# Reading a nanobody interface, change by change

The surface this nanobody covers combines strands and loops, with charged side chains scattered among aromatic rings and prolines. It belongs to a sugar 3,4-ketoisomerase QdtA cupin domain-containing protein from the Parcubacteria group. All structures and outcomes here are computed, not measured.

Target: MITGVLKLVNEDTRRTINEFNSTEGDFSVQQLDIKVSELPLGRHAHALKTETWVIEKGEGSALVAKVDKNGKLVEKPRKIDLLDGSILHLSQFEGHTLYFIPGSQAIHFSSKPFDYKKPDFVPCPELVKENFPELFE

Starting nanobody: EVQLVESGGGLVQPGGSLRLSCAASDYSISLLEMGWYRQAPGKGREFVAAINWDGDTAYADSVKGRFTISRDNSKNTVYLQMNSLRAEDTAVYYCAAAPSDSLAFKYWGQGTQVTVSS

Co-folded model of the target and the binder:
């Protein structure tokens, strides 16, 4: 059994982040309060971990596509609408970019603790709404 | 683990300019979000600017239009160009880095003093 409290670890003009990172329990949690709209979160995939996003309050979109080991798209992206109570689970090599409106609150659960020496990160530079405007009306 | 060293601080008159540098070593910053924070005596640490791996930037309202964050991944360095400096900008400026799979800044430099005095 592991217990803890989310602690404020970062606050800036874009968002506020509270975090619990459990190396013992093999998971991490971040809670986000979003201050500005249209700033993307992610624009990457993960090779090892899975992630779950829970939208507590607000509205947004996720641009999602499978990618190869170099972050290149191997399928056409799709847009997923995110509303109050939405759950988005992302498997390995699922590239994702998230867009939230101001006032949105979300929880990000990861299946591995953050490893700040060896981050599990595959950049996906093509995965932005500007490259797929047809998906955004 | 990434090591961050700030430089370029000093004494400057109001309306002047300074350029801060943050040299990183022992890890490439090309996939990291980088940021600048500052702390004046008797105050908490304040966000100044951030730049993501993809070039997106964010600024505190108090510095918008006067400060510019940039990165040069080939030199493993982040810069803060500070123009139109004011007495209220007096602080120790800290460089910070966040791993790309975490949005939180976890690595911090030792700081460089900026003093704006008439």
């Amino acid at each position: 059994m592991i217990t803890g409290v989310l602690k404020l670890v970062n606050e800036d003009t874009r968002r506020t982040i509270n975090e619990f990172n459990s190396t013992e329990g093999d998971f991490s949690v971040q809670q986000l309060d979003i201050k500005v709209s249209e700033l993307p979160l992610g624009r990457h995939a993960h090779a090892l971990k899975t992630e779950t996003w829970v939208i507590e309050k607000g509205e947004g979109s996720a641009l999602v596509a499978k990618v190869d080991k170099n972050g290149k798209l191997v399928e056409k992206p799709r847009k997923i609408d995110l509303l109050d109570g939405s759950i988005l689970h992302l498997s390995q090599f699922e590239g994702h970019t998230l867009y939230f409106i101001p006032g949105s609150q979300a929880i990000h659960f990861s299946s591995k603790p953050f490893d700040y020496k060896k981050p599990d990160f595959v950049p996906c530079p093509e995965l932005v709404k500007e490259n797929f405007p047809e998906l955004f009306e | 683990e990434v090591q961050l060293v700030e430089s370029g601080g000093g004494l400057v008159q109001p309306g002047g300019s300074l350029r801060l540098s943050c040299a990183a070593s022992d890890y490439s910053i090309s996939l990291l979000e980088m940021g600048w924070y500052r702390q004046a005596p008797g105050k908490g640490r304040e966000f100044v600017a951030a730049i993501n791996w993809d070039g997106d930037t964010a600024y505190a309202d108090s510095v918008k239009g006067r400060f510019t964050i940039s990165r040069d991944n080939s030199k493993n360095t982040v810069y803060l160009q500070m123009n139109s400096l004011r007495a209220e900008d007096t602080a120790v400026y800290y460089c910070a880095a966040a791993p790309s799979d975490s949005l939180a800044f976890k690595y911090w430099g030792q700081g460089t003093q900026v003093t704006v005095s008439s």

Numbering runs sequentially along each chain, without an antibody scheme. Residues are the binder's unless called the target's. Each design is built from and compared with the reference, the best so far, initially the starting nanobody.

## p.Leu31Glu/p.Ala50Arg

Is this pair harmful or helpful? Harmful, the prediction says. Leu31 in CDR1 rests against target Phe121 and Pro123, whereas glutamate only grazes target Pro119. Arg50 in CDR2 puts positive charge beside target Arg14, and Glu33 loses its salt bridge to target Arg15. Lost packing and repulsion could both contribute.

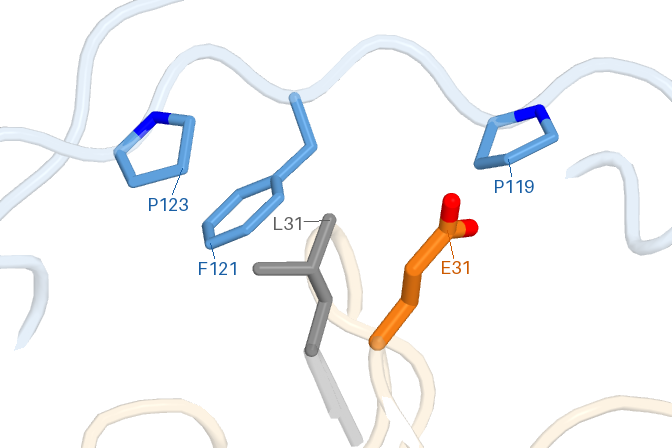
p.Leu31Glu near target Pro119, Phe121 and Pro123, with the old side chain gray, the new one orange and target residues blue. Throughout, dashed lines are the polar contacts of just the one model drawn; some don't hold up in repeat predictions, and the text doesn't count them.

## p.Glu33Phe/p.Lys106Met

Can this variant out-bind the reference? No, it is predicted to fall far short, and cannot be placed reliably. Glu33 in CDR1 pairs with target Arg14 and Arg15, while Lys106 in CDR3 pairs with target Glu19 and touches target Tyr116. Neither uncharged replacement can form salt bridges, though either change could be responsible.

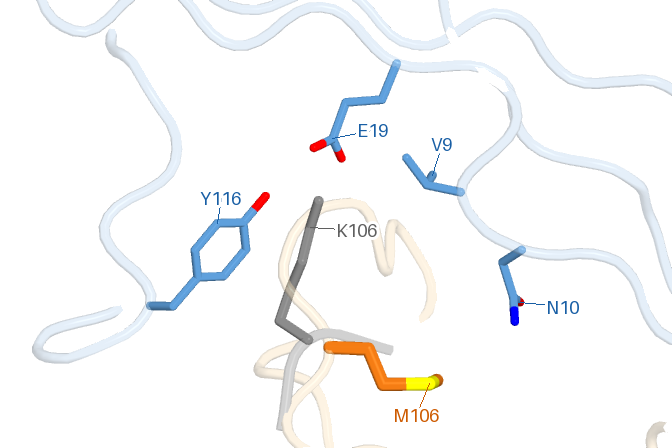
p.Lys106Met overlaid on the reference pose, near target Glu19 and Tyr116.

## p.Leu31Asn/p.Ala50Phe

Is the binder worse after these changes? No, predicted binding is about the same. Asn31 still touches target Phe121, and Phe50 lies against target Arg14 and Leu39, reaching further than alanine without adding charge. The new packing may offset the disappearance of Glu33's salt bridges.

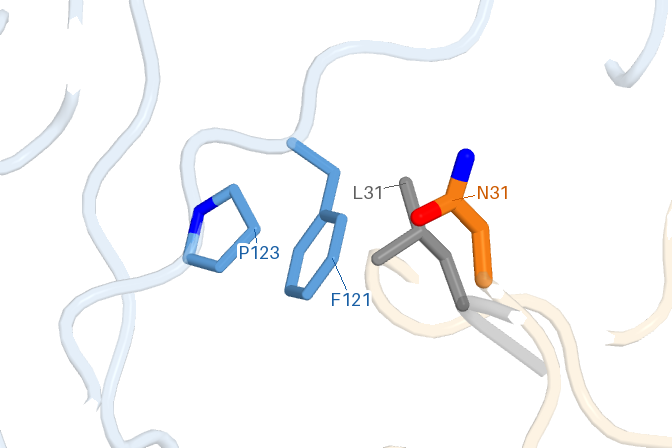
p.Leu31Asn beside target Phe121 and Pro123.

## p.Ser100Arg/p.Asp101Tyr

Does this design improve binding? No, the model gives a large regression and no trustworthy pose. In the reference's CDR3, Ser100 touches target Phe121, and Asp101 bonds to target Lys49 and the backbone of target Asp120. Two bulky replacements may crowd the loop, and tyrosine forfeits the salt bridge.

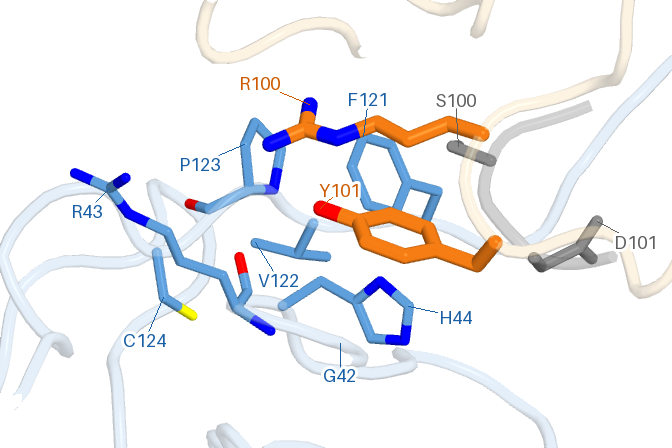
p.Ser100Arg/p.Asp101Tyr overlaid on the reference pose, near target Arg43, His44 and Phe121.

## p.Ser102Leu/p.Lys106Met

Do these changes harm or help? They are predicted to do great harm, leaving the pose uncertain. Ser102 in CDR3 nestles against target Phe114 and hydrogen-bonds to target Tyr116; leucine is larger and lacks the hydroxyl. Met106 has now accompanied both this collapse and an earlier one, casting suspicion on the lost pairing with target Glu19, although it is never tested alone.

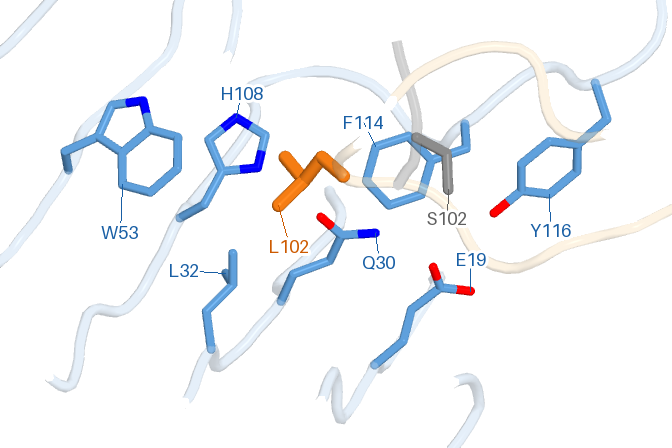
p.Ser102Leu overlaid on the reference pose, near target Gln30, Phe114 and Tyr116.

## p.Leu31Thr/p.Glu33Asn

Can this design beat the reference? No, the prediction is a tie. Thr31 keeps contact with target Phe121, while Asn33 has no lasting partner. The pose shifts, and framework Tyr37 moves its hydrogen bond from target Asn10 to Asp12. Glu33's salt bridges look dispensable, perhaps because its charge also sits close to that aspartate.

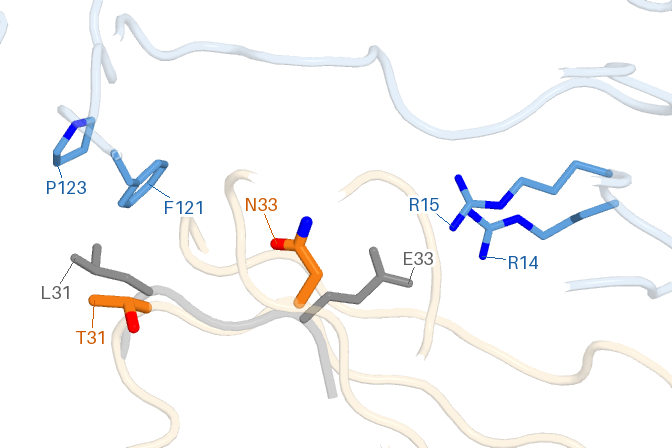
p.Leu31Thr/p.Glu33Asn with target Arg14, Arg15, Phe121 and Pro123.

## p.Ser100Asn/p.Ala104Gly

Does this pair make a worse binder? No, computed binding holds roughly level. Asn100 keeps the contact with target Phe121 and gains a backbone hydrogen bond to target His44. Further along CDR3, removing alanine's methyl group gives up packing against target Val9. Gain and loss may cancel.

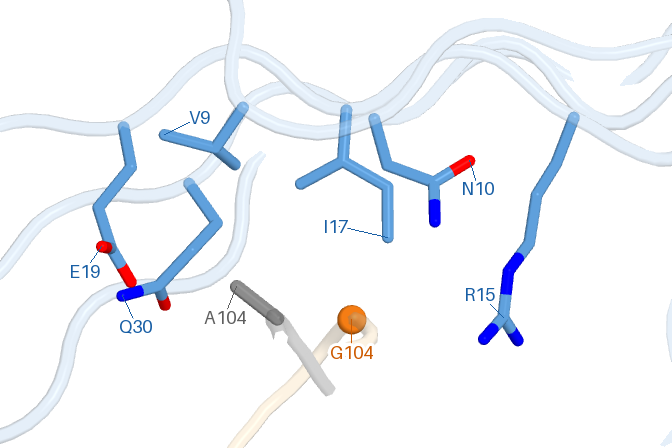
p.Ala104Gly near target Val9, Arg15 and Ile17.

## p.Asp54Ala/p.Ser100Pro

Is this variant an improvement? Yes, it is predicted to bind better. Position 54 in CDR2 trades a salt bridge with target Arg43 for simple packing against it. Pro100 touches target Pro119 as well as Phe121, and Tyr27 gains a hydrogen bond to the backbone of target Tyr116. Proline may stiffen CDR3 in a suitable shape, but neither change is isolated. Both carry forward in the new reference.

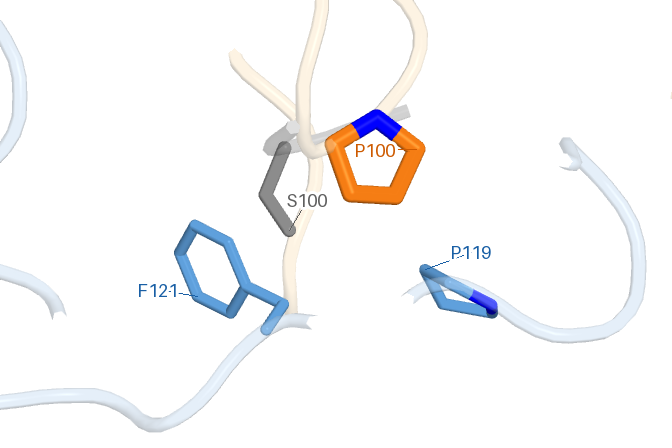
p.Ser100Pro beside target Pro119 and Phe121.

## p.Leu31Ile/p.Leu103Arg

Are these changes harmful or helpful? Neither, according to the model. Ile31 adds target Pro119 to its contact with target Phe121. Leu103 in CDR3 lies against target Leu32 and Leu41; arginine keeps the latter contact and hydrogen-bonds to target Gln30 and His108. Its long hydrocarbon stem may stand in for leucine.

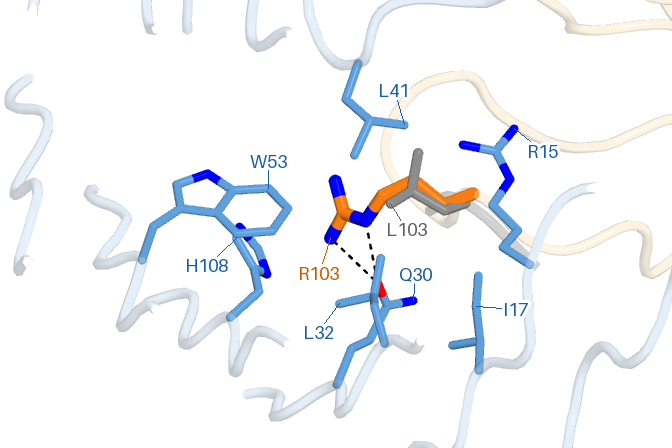
p.Leu103Arg among target Gln30, Leu32, Leu41 and His108.

## p.Asn52Tyr/p.Pro100Leu

Can this variant bind more tightly than the reference? No, it is predicted to be far weaker. Tyr52 in CDR2, like the asparagine before it, only brushes the target. Leu100 retains target Phe121 but loses target Pro119, and Tyr27's hydrogen bond to target Tyr116 disappears. Added bulk or lost rigidity may matter, but the contacts hardly explain so large a drop.

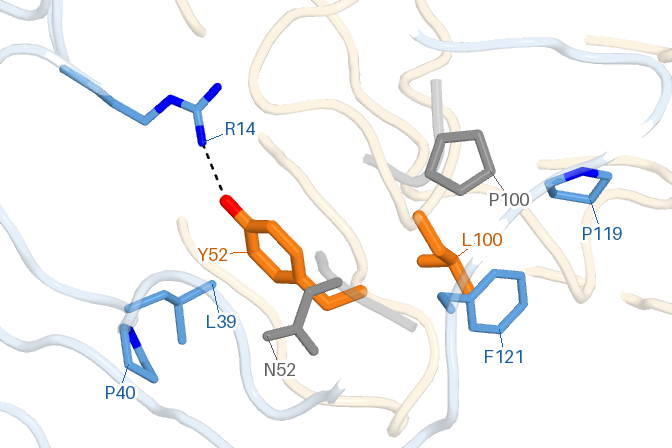
p.Asn52Tyr/p.Pro100Leu near target Arg14, Leu39, Pro119 and Phe121.

## p.Glu33Asn/p.Pro99Gly

Is binding worse with this pair? No, it is modelled as much the same. Asn33 gives up the salt bridges to target Arg14 and Arg15, and Gly99 in CDR3 loses proline's contact with target Phe114. Trp53 gains a hydrogen bond to the backbone of target Gly42, which may compensate. Again, Glu33 seems optional.

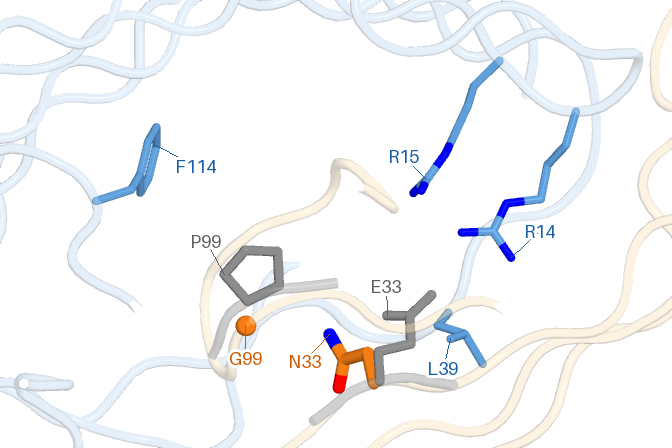
p.Glu33Asn/p.Pro99Gly with target Arg14, Arg15 and Phe114.

## p.Trp53Gly/p.Ala58Glu

Does this design bind the target better? No, the prediction is a regression. Trp53 in CDR2 spreads over target Arg43, Phe121, Pro123, Cys124 and Pro125, all of which glycine abandons. Glu58 reaches further than alanine, adding a salt bridge to target Arg14 and a hydrogen bond to the backbone of target Glu38. These gains probably cannot replace the broad ring.

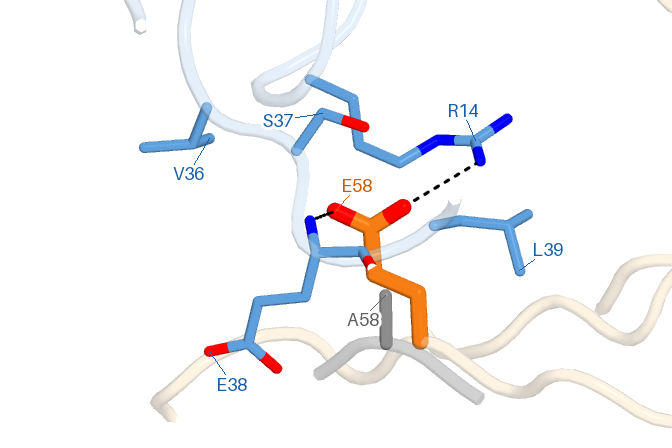
p.Ala58Glu near target Arg14, Ser37, Glu38 and Leu39.

## p.Pro99Ser/p.Phe105Tyr

Is this CDR3 pair harmful or helpful? Helpful, the prediction says. Ser99 touches target Tyr116, where proline touched target Phe114. Position 105 keeps its backbone hydrogen bond to target Asn10, and tyrosine adds one to target Arg14. The new hydroxyl is a plausible cause, though Ser99 may share the credit. Both changes join the reference.

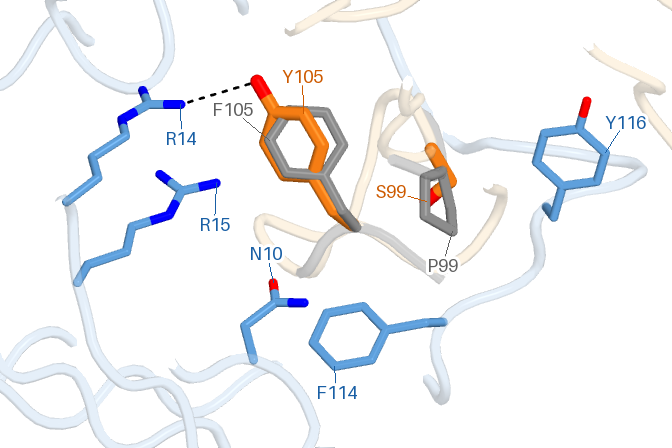
p.Pro99Ser/p.Phe105Tyr with target Asn10, Arg14, Phe114 and Tyr116.

## p.Leu103Arg/p.Tyr107Arg

Can this design out-bind the reference? No, they are predicted to tie. This time Arg103 hydrogen-bonds to the backbone of target Leu39 and Pro40, but brings its charge near target Arg14 and Arg15. At the end of CDR3, Arg107 loses tyrosine's contact with target Tyr116, while the binder's Leu32 moves against that ring, perhaps compensating.

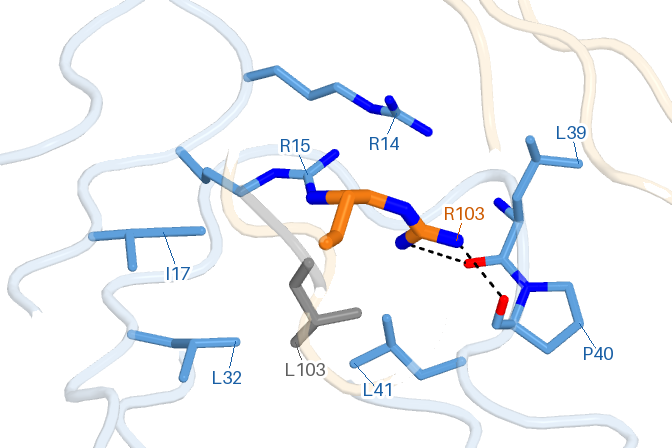
p.Leu103Arg among target Arg14, Arg15, Leu39, Pro40 and Leu41.

## p.Ser99Trp/p.Ala104Phe

Is the binder worse with these rings? No, its expected binding barely changes. Trp99 adds target Phe114 to serine's contact with target Tyr116, and Phe104 extends from target Val9 to Asn10. However, Val2 and Tyr27 lose their hydrogen bonds to target Tyr116, so the extra bulk may merely exchange one set of contacts for another.

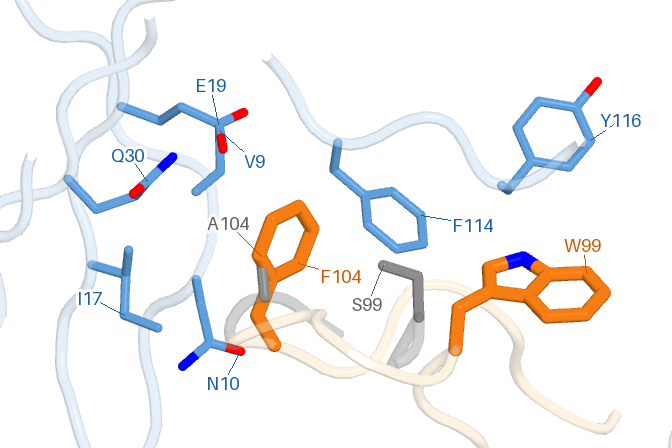
p.Ser99Trp/p.Ala104Phe near target Val9, Asn10, Phe114 and Tyr116.

## What the predictions favor

The best design carries p.Asp54Ala/p.Pro99Ser/p.Ser100Pro/p.Phe105Tyr. It is predicted to bind far better than the starting nanobody, with moderate confidence in the modelled interface.

Final nanobody: EVQLVESGGGLVQPGGSLRLSCAASDYSISLLEMGWYRQAPGKGREFVAAINWAGDTAYADSVKGRFTISRDNSKNTVYLQMNSLRAEDTAVYYCAAASPDSLAYKYWGQGTQVTVSS

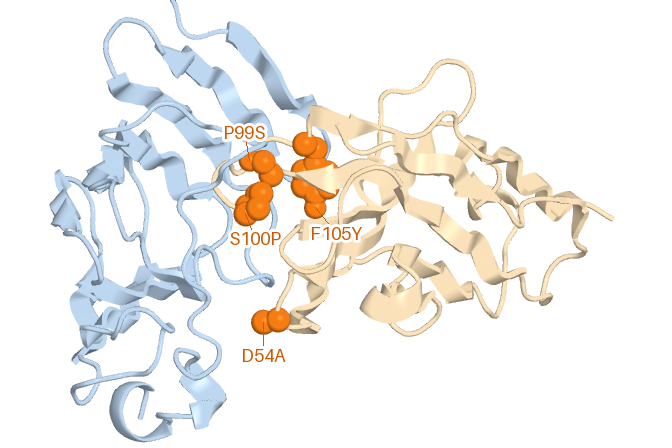
The final complex, with the target pale blue, the binder pale orange and side chains that differ from the start as orange spheres.

Because changes come in pairs, preferences at single positions remain inferences. The predictions favor a broad aromatic at 53, covering target Arg43 and the loop around target Phe121, with compact proline at 100 alongside. They favor tyrosine at 105, hydrogen-bonding to target Arg14, and retaining lysine at 106 opposite target Glu19. Small residues suit 54, against target Arg43, and 99, against target Tyr116, although 99 also tolerates tryptophan. Aspartate at 101 and serine at 102 are worth keeping beside target Phe114.

Position 31 accepts several uncharged side chains, 103 takes leucine or arginine, and 33 can do without its charge. The combinations to avoid are those that add bulk at 100–102, neutralize Lys106, remove Trp53's ring, or pair glutamate at 31 with arginine at 50 beside target Arg14.